Mutating a minibinder against an actinomycete thioesterase

The target is a thioesterase from Actinomycetes.

Target sequence: MSYISLIRPRWSDMDVYGHVNHANMVTLLEEARIPLLFGDAVRAGLTELPKGIVVVKLAVHYRSPIVVSDQDIRVEISLKDLKHASFTLGYRVHSGPAEADKVAVTAETVLAPFDTASERPRRLTEDERAFLEKGFADA

Starting binder: GAKIYPWKGPYNIVAILEFRGKLYMIVRERKDEVLVMDLDTGDYIFVNITSNDPYDIGYEVIKHL

Structure prediction before any mutation:
């Protein structure tokens, strides 16, 4: 099961060819995970999780260009791995808003939580682990 | 071997260590030992850097916290 995020690329995300710039795709991936980590997690009482998450590793596979238009693009986010002090999100970025629209970009991010007071990496709490497992449970 | 990637992100992290497919955050560096967070286990460990070869940096665990 995947978390679905609809994002709207801006014309400022566009390269000279009318496509989402490869570097700006990374920004759009960040925007795609925000409703989960800053919205849903906070509503579940996990106020510390969004305050201190860093990207440790990013991999992006650009399979086809995404034309910048007035449509949203669909980003399907899944949990690929869950460790004690990190988790890995997978992304399937569609060329348009519908499930049937072509998957144009795939990506993975390894994310690690930090303790904001000590500014050190920390373990995920039991509640944070449960939130991640519940939010992305495969069907 | 181990690979070390300088950290350009937030917080006072020294670098990312990748060894045998696992990721560690180097959080403190001393002369011949470093404190890392093992991102798989969530444990802080001290490791000894045993090689100056940038393509084959060895390490060993000298203390487990």
């Amino acid at each position: 099961m995947s978390y679905i995020s609809l994002i709207r690329p801006r014309w400022s995300d566009m390269d000279v060819y009318g496509h989402v710039n490869h570097a700006n795709m990374v920004t759009l991936l960040e925007e795609a995970r925000i409703p989960l980590l800053f919205g849903d997690a906070v509503r579940a009482g996990l106020t510390e999780l969004p305050k201190g998450i860093v990207v440790v590793k990013l991999a992006v596979h650009y399979r086809s260009p995404i034309v910048v238009s007035d449509q949203d693009i669909r980003v399907e986010i899944s949990l690929k791995d869950l460790k004690h002090a990190s988790f890995t999100l997978g992304y399937r970025v569609h060329s348009g808003p519908a499930e049937a629209d072509k998957v144009a970009v795939t990506a993975e991010t390894v994310l690690a939580p930090f303790d904001t007071a000590s500014e050190r990496p920390r373990r995920l709490t039991e509640d944070e682990r449960a939130f991640l497992e519940k939010g992305f449970a495969d069907a | 071997g181990a690979k070390i990637y300088p950290w350009k992100g937030p917080y006072n992290i020294v670098a990312i260590l990748e060894f045998r497919g696992k990721l560690y955050m180097i959080v403190r560096e001393r002369k011949d030992e470093v404190l890392v967070m093992d991102l798989d286990t969530g444990d802080y460990i001290f490791v000894n850097i045993t090689s100056n070869d940038p393509y084959d940096i060895g390490y060993e665990v000298i203390k487990h916290l």

All structures here are computed, and every effect on binding is a prediction drawn from the modelled interface rather than a measurement.

The first step mutates the binder's Asp43 to Glu: no predicted change in binding. This strand residue only grazes the target's Arg123, and Glu makes no lasting contact. The binder's Asp40 gains a salt bridge to the target's Lys83, without evident benefit. The starting design remains the running best.

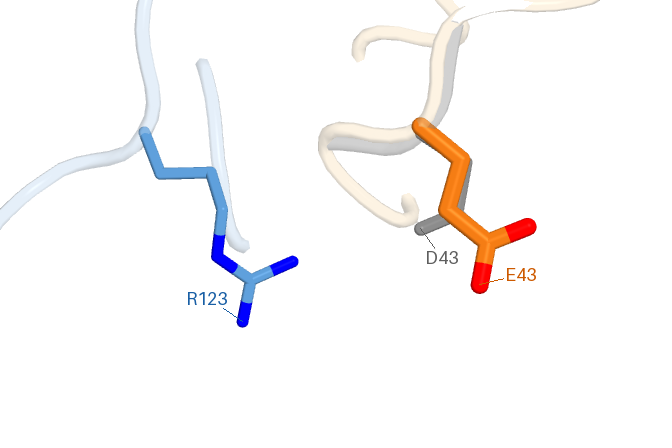
Asp43 to Glu beside the target's Arg123, with the old side chain gray, the new one orange and target residues blue. Throughout, dashed lines are the polar contacts of just the one model drawn; the text goes by what most predictions agree on, which may be fewer bonds.

Binding by the Asp40 to Lys variant is predicted to trail that of the running best. In its loop, Asp40 rests against the target's Lys83 and shares a backbone hydrogen bond with His84. With Lys there, the binder cannot be placed reliably, plausibly because two positive side chains now meet. Asp stays.

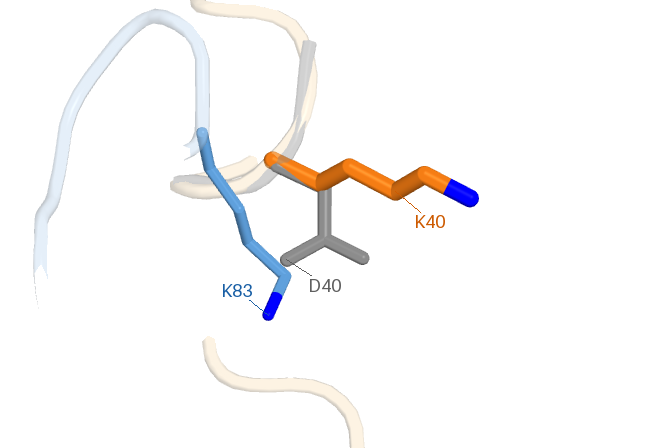
Asp40 to Lys, with the target's Lys83.

Next is Leu39 to Asn. Predicted call: it does nothing to binding. This loop leucine lies against the target's Val56 and Ala85. Asn gives up that packing but keeps the backbone hydrogen bonds to Ala85 and Ser86, while the binder's Glu29 and Leu35 gain contacts around the target's Arg120. The main chain may matter more here than the side chain. The mutation is not kept.

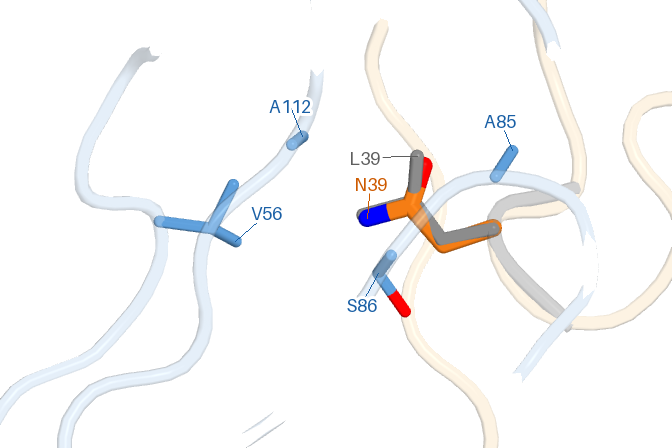
Leu39 to Asn, with the target's Val56, Ala85, Ser86 and Ala112.

With Pro10 to Val, Val27 to Ile and Arg28 to Gln together, the binder's predicted affinity for the target falls. Loop position 10 trades a faint touch on the target's Val54 for one on Glu119. On the binder's third strand, Ile27 sits against the target's Arg120 and Pro121 as Val did, and Gln28 removes a positive charge from near Arg120. These contacts do not explain the loss, and all three mutations are dropped.

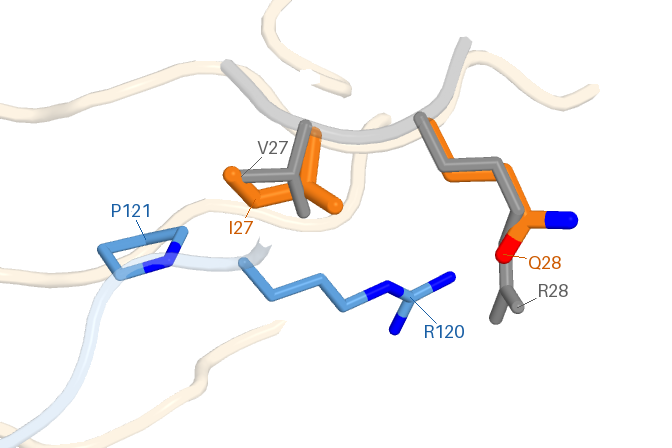
Val27 to Ile and Arg28 to Gln, with the target's Arg120 and Pro121.

When Val27 to Leu is applied, predicted binding should persist about unchanged. Leu still meets the target's Pro121 but no longer Arg120, and the binder's Met25 comes away from the target's Val56. A larger aliphatic side chain seems to fit without adding anything, so Val stays.

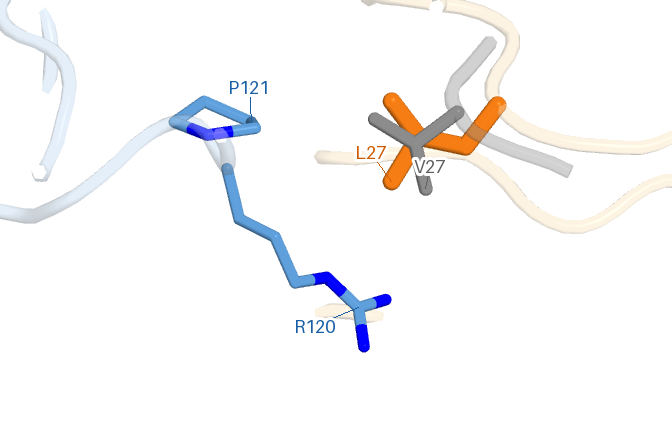
Val27 to Leu, with the target's Arg120 and Pro121.

So, the Asp40 to Glu variant versus the running best: they are predicted to bind about the same. Glu keeps both the packing on the target's Lys83 and the backbone bond to His84. Set beside the lysine result, this suggests that charge matters more than length here. The running best is unchanged.

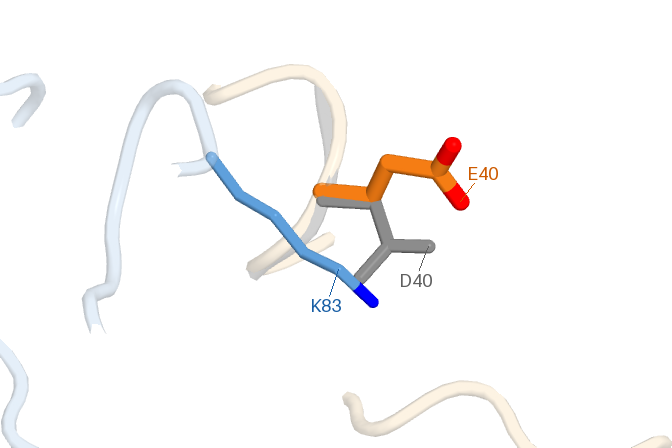
Asp40 to Glu, with the target's Lys83.

Ile16 to Met, Arg28 to Glu and Met37 to Gln: a far worse binder, by prediction. In the running best, Ile16 covers the target's Val56, Arg28 lies near Arg120, and Met37 reaches from its strand to Ala85, Pro121 and Arg122. The variant has no dependable placement. Disturbing these nonpolar contacts may outweigh any benefit of an acid near Arg120, though the blame cannot be divided. None is kept.

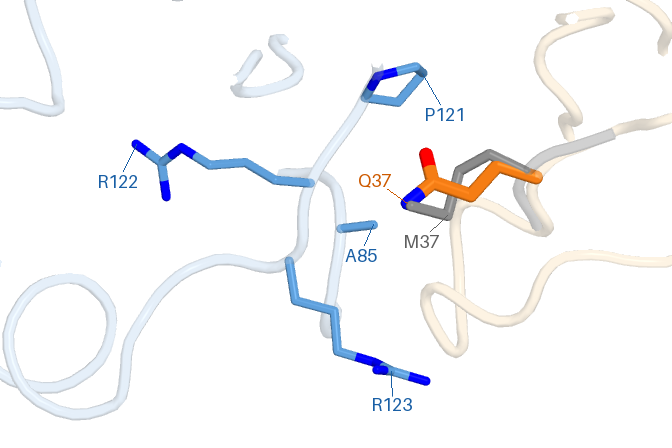
Met37 to Gln, with the target's Ala85, Pro121, Arg122 and Arg123.

Modelled binding by the Ile13 to Arg variant falls short of the running best. Ile13 leans from a loop onto the target's Phe114, and with Arg the binding arrangement becomes uncertain. A long, charged side chain is probably a poor substitute on this hydrophobic patch. Ile stays.

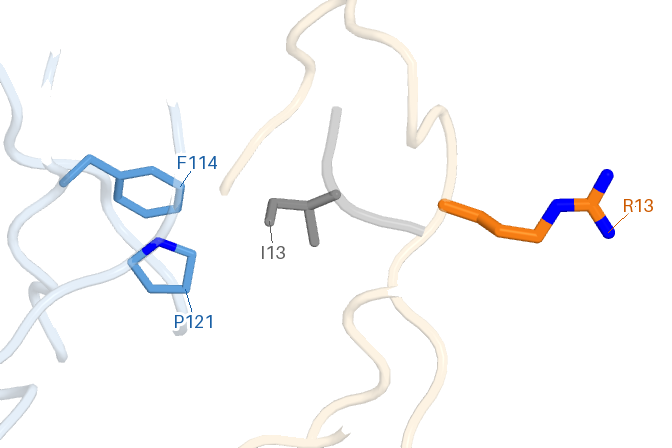
Ile13 to Arg, laid onto the earlier design's pose, with the target's Phe114 and Pro121.

The next step combines Ile13 to Met, Val27 to Ala and Leu39 to Glu. Predicted call: little effect on binding. Met13 holds on to the target's Phe114, and Ala27 keeps Pro121 but loses Arg120. Glu39 leaves the target's Val56 for a salt bridge with Lys83 and a hydrogen bond to Ser86, retaining the backbone bond to Ala85. The binder's Met25 shifts from the target's Val56 and Phe114 to Ala112. Polar gains may be offsetting lost packing, and the set is not carried forward.

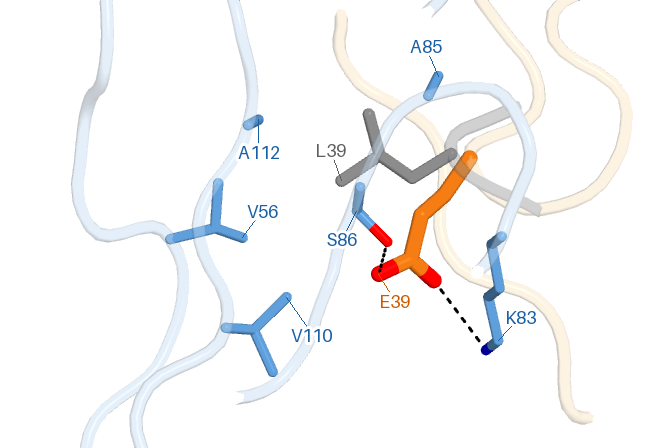
Leu39 to Glu, with the target's Val56, Lys83, Ala85, Ser86, Val110 and Ala112.

With Tyr11 to Trp, Gly42 to Val and Tyr44 to Ile, the computed affinity falls. The loop residue Tyr11 had lain across the target's Val54, Phe114 and Glu119. On the binder's fifth strand, Gly42 had skimmed the target's His84, Ala85 and Arg123, and Tyr44 had hydrogen bonded to the backbone of Pro121. No trustworthy complex emerges. Added bulk at 11 or 42, or the missing hydroxyl at 44, could each be responsible. All are discarded.

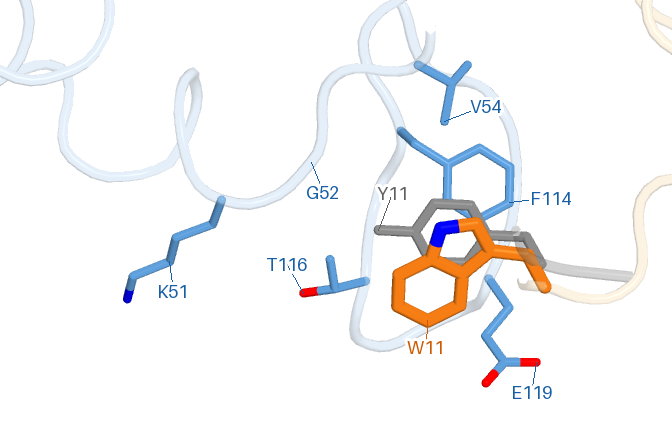
Tyr11 to Trp, with the target's Lys51, Gly52, Val54, Phe114, Thr116 and Glu119.

When Ile13 to Val is applied, the modelled hold on the target should stay much as it is. Val still reaches the target's Phe114, and the binder's neighboring Asn12 picks up hydrogen bonds to the backbone of the target's Ser118 and Glu119. Position 13 appears to accept nonpolar side chains of several sizes. Ile is retained.

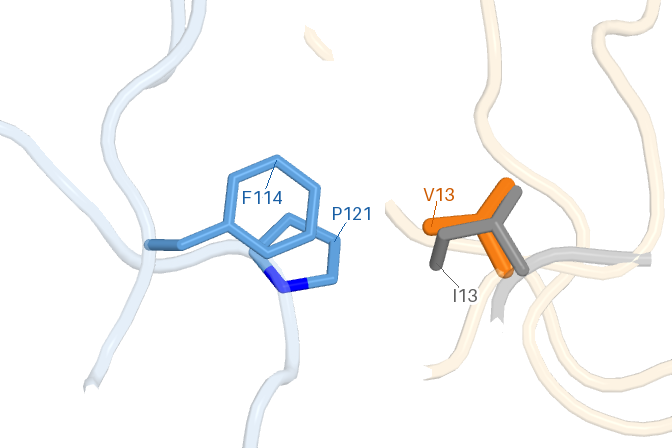
Ile13 to Val, with the target's Phe114 and Pro121.

So, Trp7 to Glu, Glu18 to Gln and Met37 to Asp versus the running best: the variant is predicted to bind far more weakly. It removes the loop tryptophan from the target's Val54, the acid that pairs with Lys57, and the methionine against Ala85, Pro121 and Arg122. The binder no longer settles into a credible position. Putting charges on nonpolar surfaces is a likely cause, but no one mutation is isolated. The set is dropped.

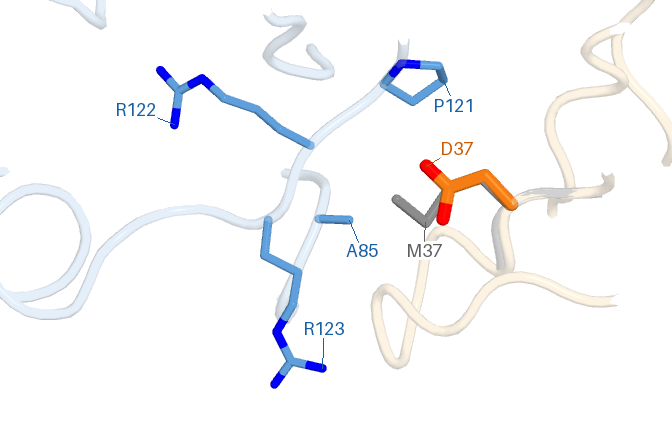
Met37 to Asp, with the target's Ala85, Pro121, Arg122 and Arg123.

Ile16 to Ala: a better binder, as modelled. On the second strand, Ala only brushes the target's Val56, where Ile packed against it. Elsewhere the binder's Ile13 reaches the target's Val54, its Glu29 and Leu35 engage the target's Arg120, and its Arg28 no longer crowds that arginine. The binder's Met25 and Met37 lose the target's Pro121 and Ala85, respectively. The gain may come from this resettling rather than from any contact Ala makes. This variant becomes the running best.

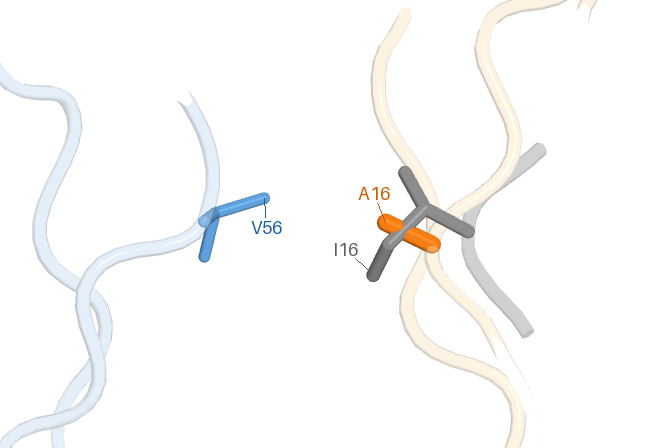
Ile16 to Ala, with the target's Val56.

Binding by the variant with Ala16 to Ile, Val27 to Thr and Leu35 to Phe is predicted to surpass that of the running best by a wide margin. Ile16 restores the packing on the target's Val56. Thr27 only skims the target's Phe114, Glu119, Arg120 and Pro121, whereas Val rested on Pro121. On the fourth strand, Phe35 takes over Leu's contacts with Arg120 and Pro121, and an aromatic face suits both an arginine and a proline ring.

The binder's Met25 moves from the target's Val56 to Val54 and Pro121, and Asp40 forms a salt bridge with the target's Lys83, while the binder's Glu18 loses its bridge to Lys57. Since Ile16 is simply the starting residue again, the advance over the start belongs to Thr27 and Phe35, in shares that cannot be separated. This is the new running best.

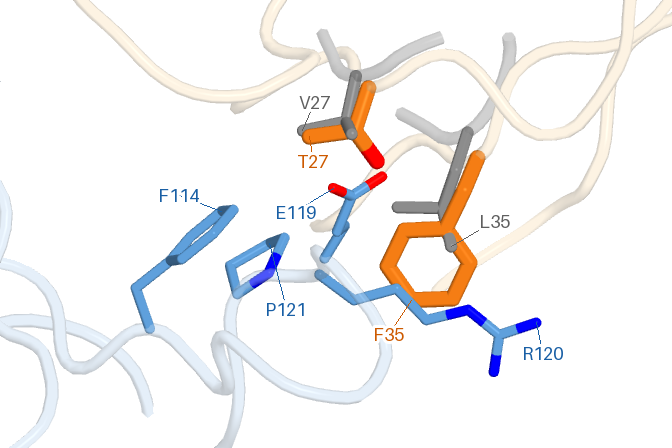
Val27 to Thr and Leu35 to Phe, with the target's Phe114, Glu119, Arg120 and Pro121.

Next is Ile16 to Leu. Predicted call: it greatly reduces binding. Leu still lies on the target's Val56, but the binder's Met25 loses the target's Val54, and its Tyr11 slips from the target's Thr116 to Glu119. These shifts hardly account for so large a drop. The different branching may unsettle the neighbors, and given the earlier alanine result, the best shape here probably depends on its surroundings. Ile stays.

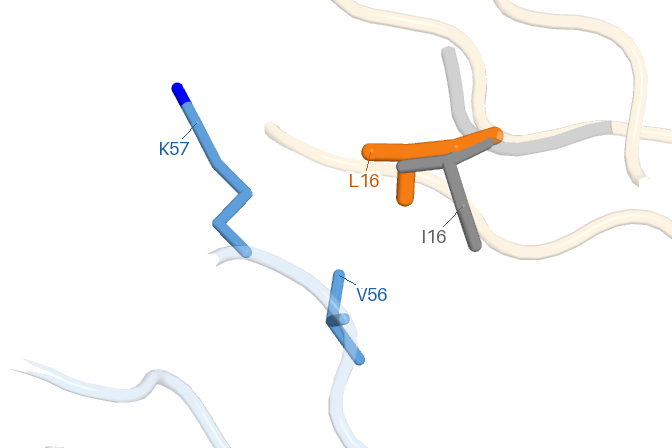
Ile16 to Leu, with the target's Val56 and Lys57.

With Lys3 to Arg, predicted affinity stays where it was. Neither side chain on this first strand engages the target. The salt bridge from the binder's Glu18 to the target's Lys57 returns with no apparent gain, suggesting it is dispensable. The mutation is not kept.

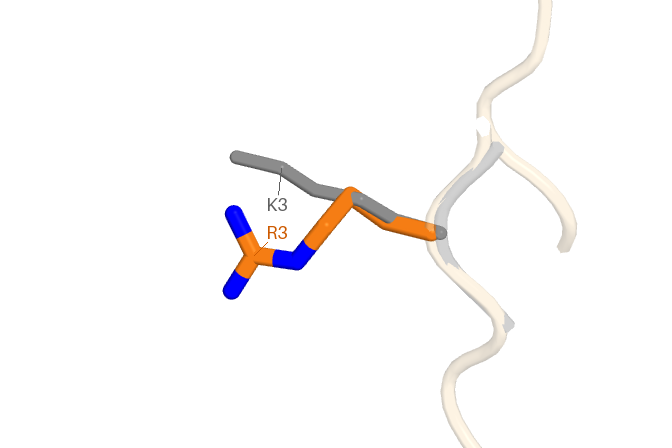
Lys3 to Arg, with no target residue close enough to be drawn.

When Ala2 to Pro is applied, computed binding should carry on essentially unchanged. This loop position near the binder's N terminus has no lasting contact with the target as either residue. Ala stays.

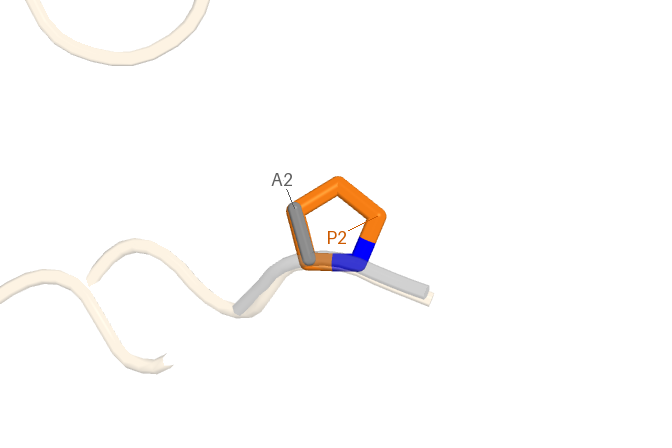
Ala2 to Pro, with no target residue near enough to show.

So, Ala2 to Pro, Lys3 to Arg and Lys22 to Arg versus the running best: predicted binding is about equal. Position 22, on the third strand, is as uninvolved with the target as the other two, before and after mutation. The running best stands.

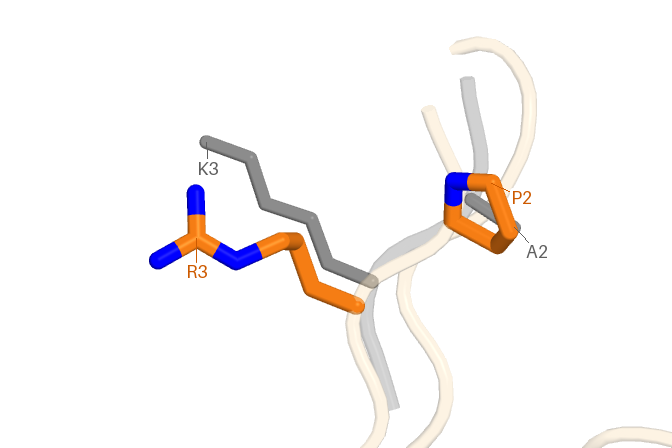
Ala2 to Pro and Lys3 to Arg, with no target residue within drawing range.

Ile16 to Val, Ile26 to Val and Phe35 to Lys: a far worse binder in the prediction. Val16 still meets the target's Val56, and strand position 26 has no stable target contact either way. Lys35 scarcely reaches the target's Pro121 and loses Arg120, whose charge it would be expected to repel. The binder's Ile13 and Met25 also leave the target's Val54. Losing the ring is a plausible cause, but position 16 is sensitive too. None is kept.

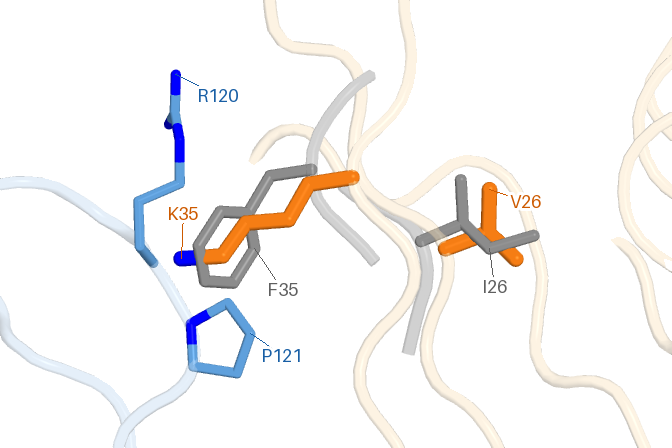
Phe35 to Lys and Ile26 to Val, with the target's Arg120 and Pro121.

The best design overall is the starting binder with Val27 to Thr and Leu35 to Phe. It is predicted to bind far better than the start, and its interface is modelled with confidence.

Final binder: GAKIYPWKGPYNIVAILEFRGKLYMITRERKDEVFVMDLDTGDYIFVNITSNDPYDIGYEVIKHL

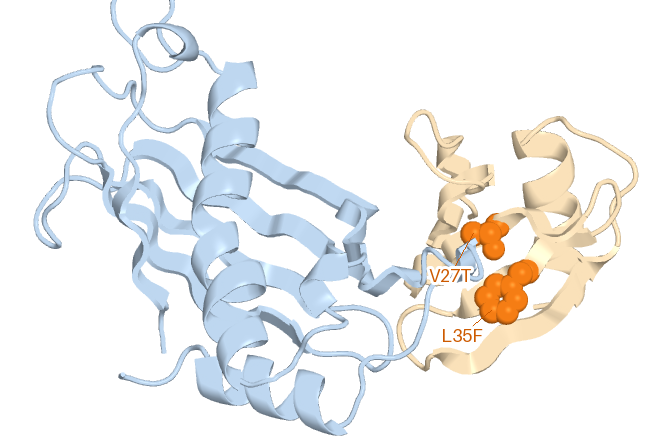
The final complex, with the target pale blue, the binder pale orange and the side chains that differ from the start as orange spheres.

The predictions favor nonpolar cover over the target's Val54, Val56 and Phe114, supplied by the binder's Trp7, Tyr11, Ile13, Ile16 and Met25. Position 13 tolerates a smaller hydrophobic residue but not Arg. Position 16 depends on context: Ala improves the starting design, while Ile is clearly preferred to Leu alongside Thr27 and Phe35.

Around the target's Arg120 and Pro121, the favored binder pairs an aromatic Phe35 with a small Thr27. Its Phe46 also lies on Arg120, its Glu29 supplies a countercharge, and its Met37 spans the target's Ala85, Pro121 and Arg122. At the target's loop from Lys83 to Ser86, the predictions favor backbone hydrogen bonds from binder positions 39 and 40, with a fairly free choice of side chain at 39 and an acid at 40.

They disfavor a positive charge facing the target's Lys83 and, on the evidence of combined mutations only, Lys at binder position 35 and polar or charged replacements for Trp7 and Met37. The changes tried at binder positions 2, 3, 22 and 43 make no appreciable difference to predicted binding.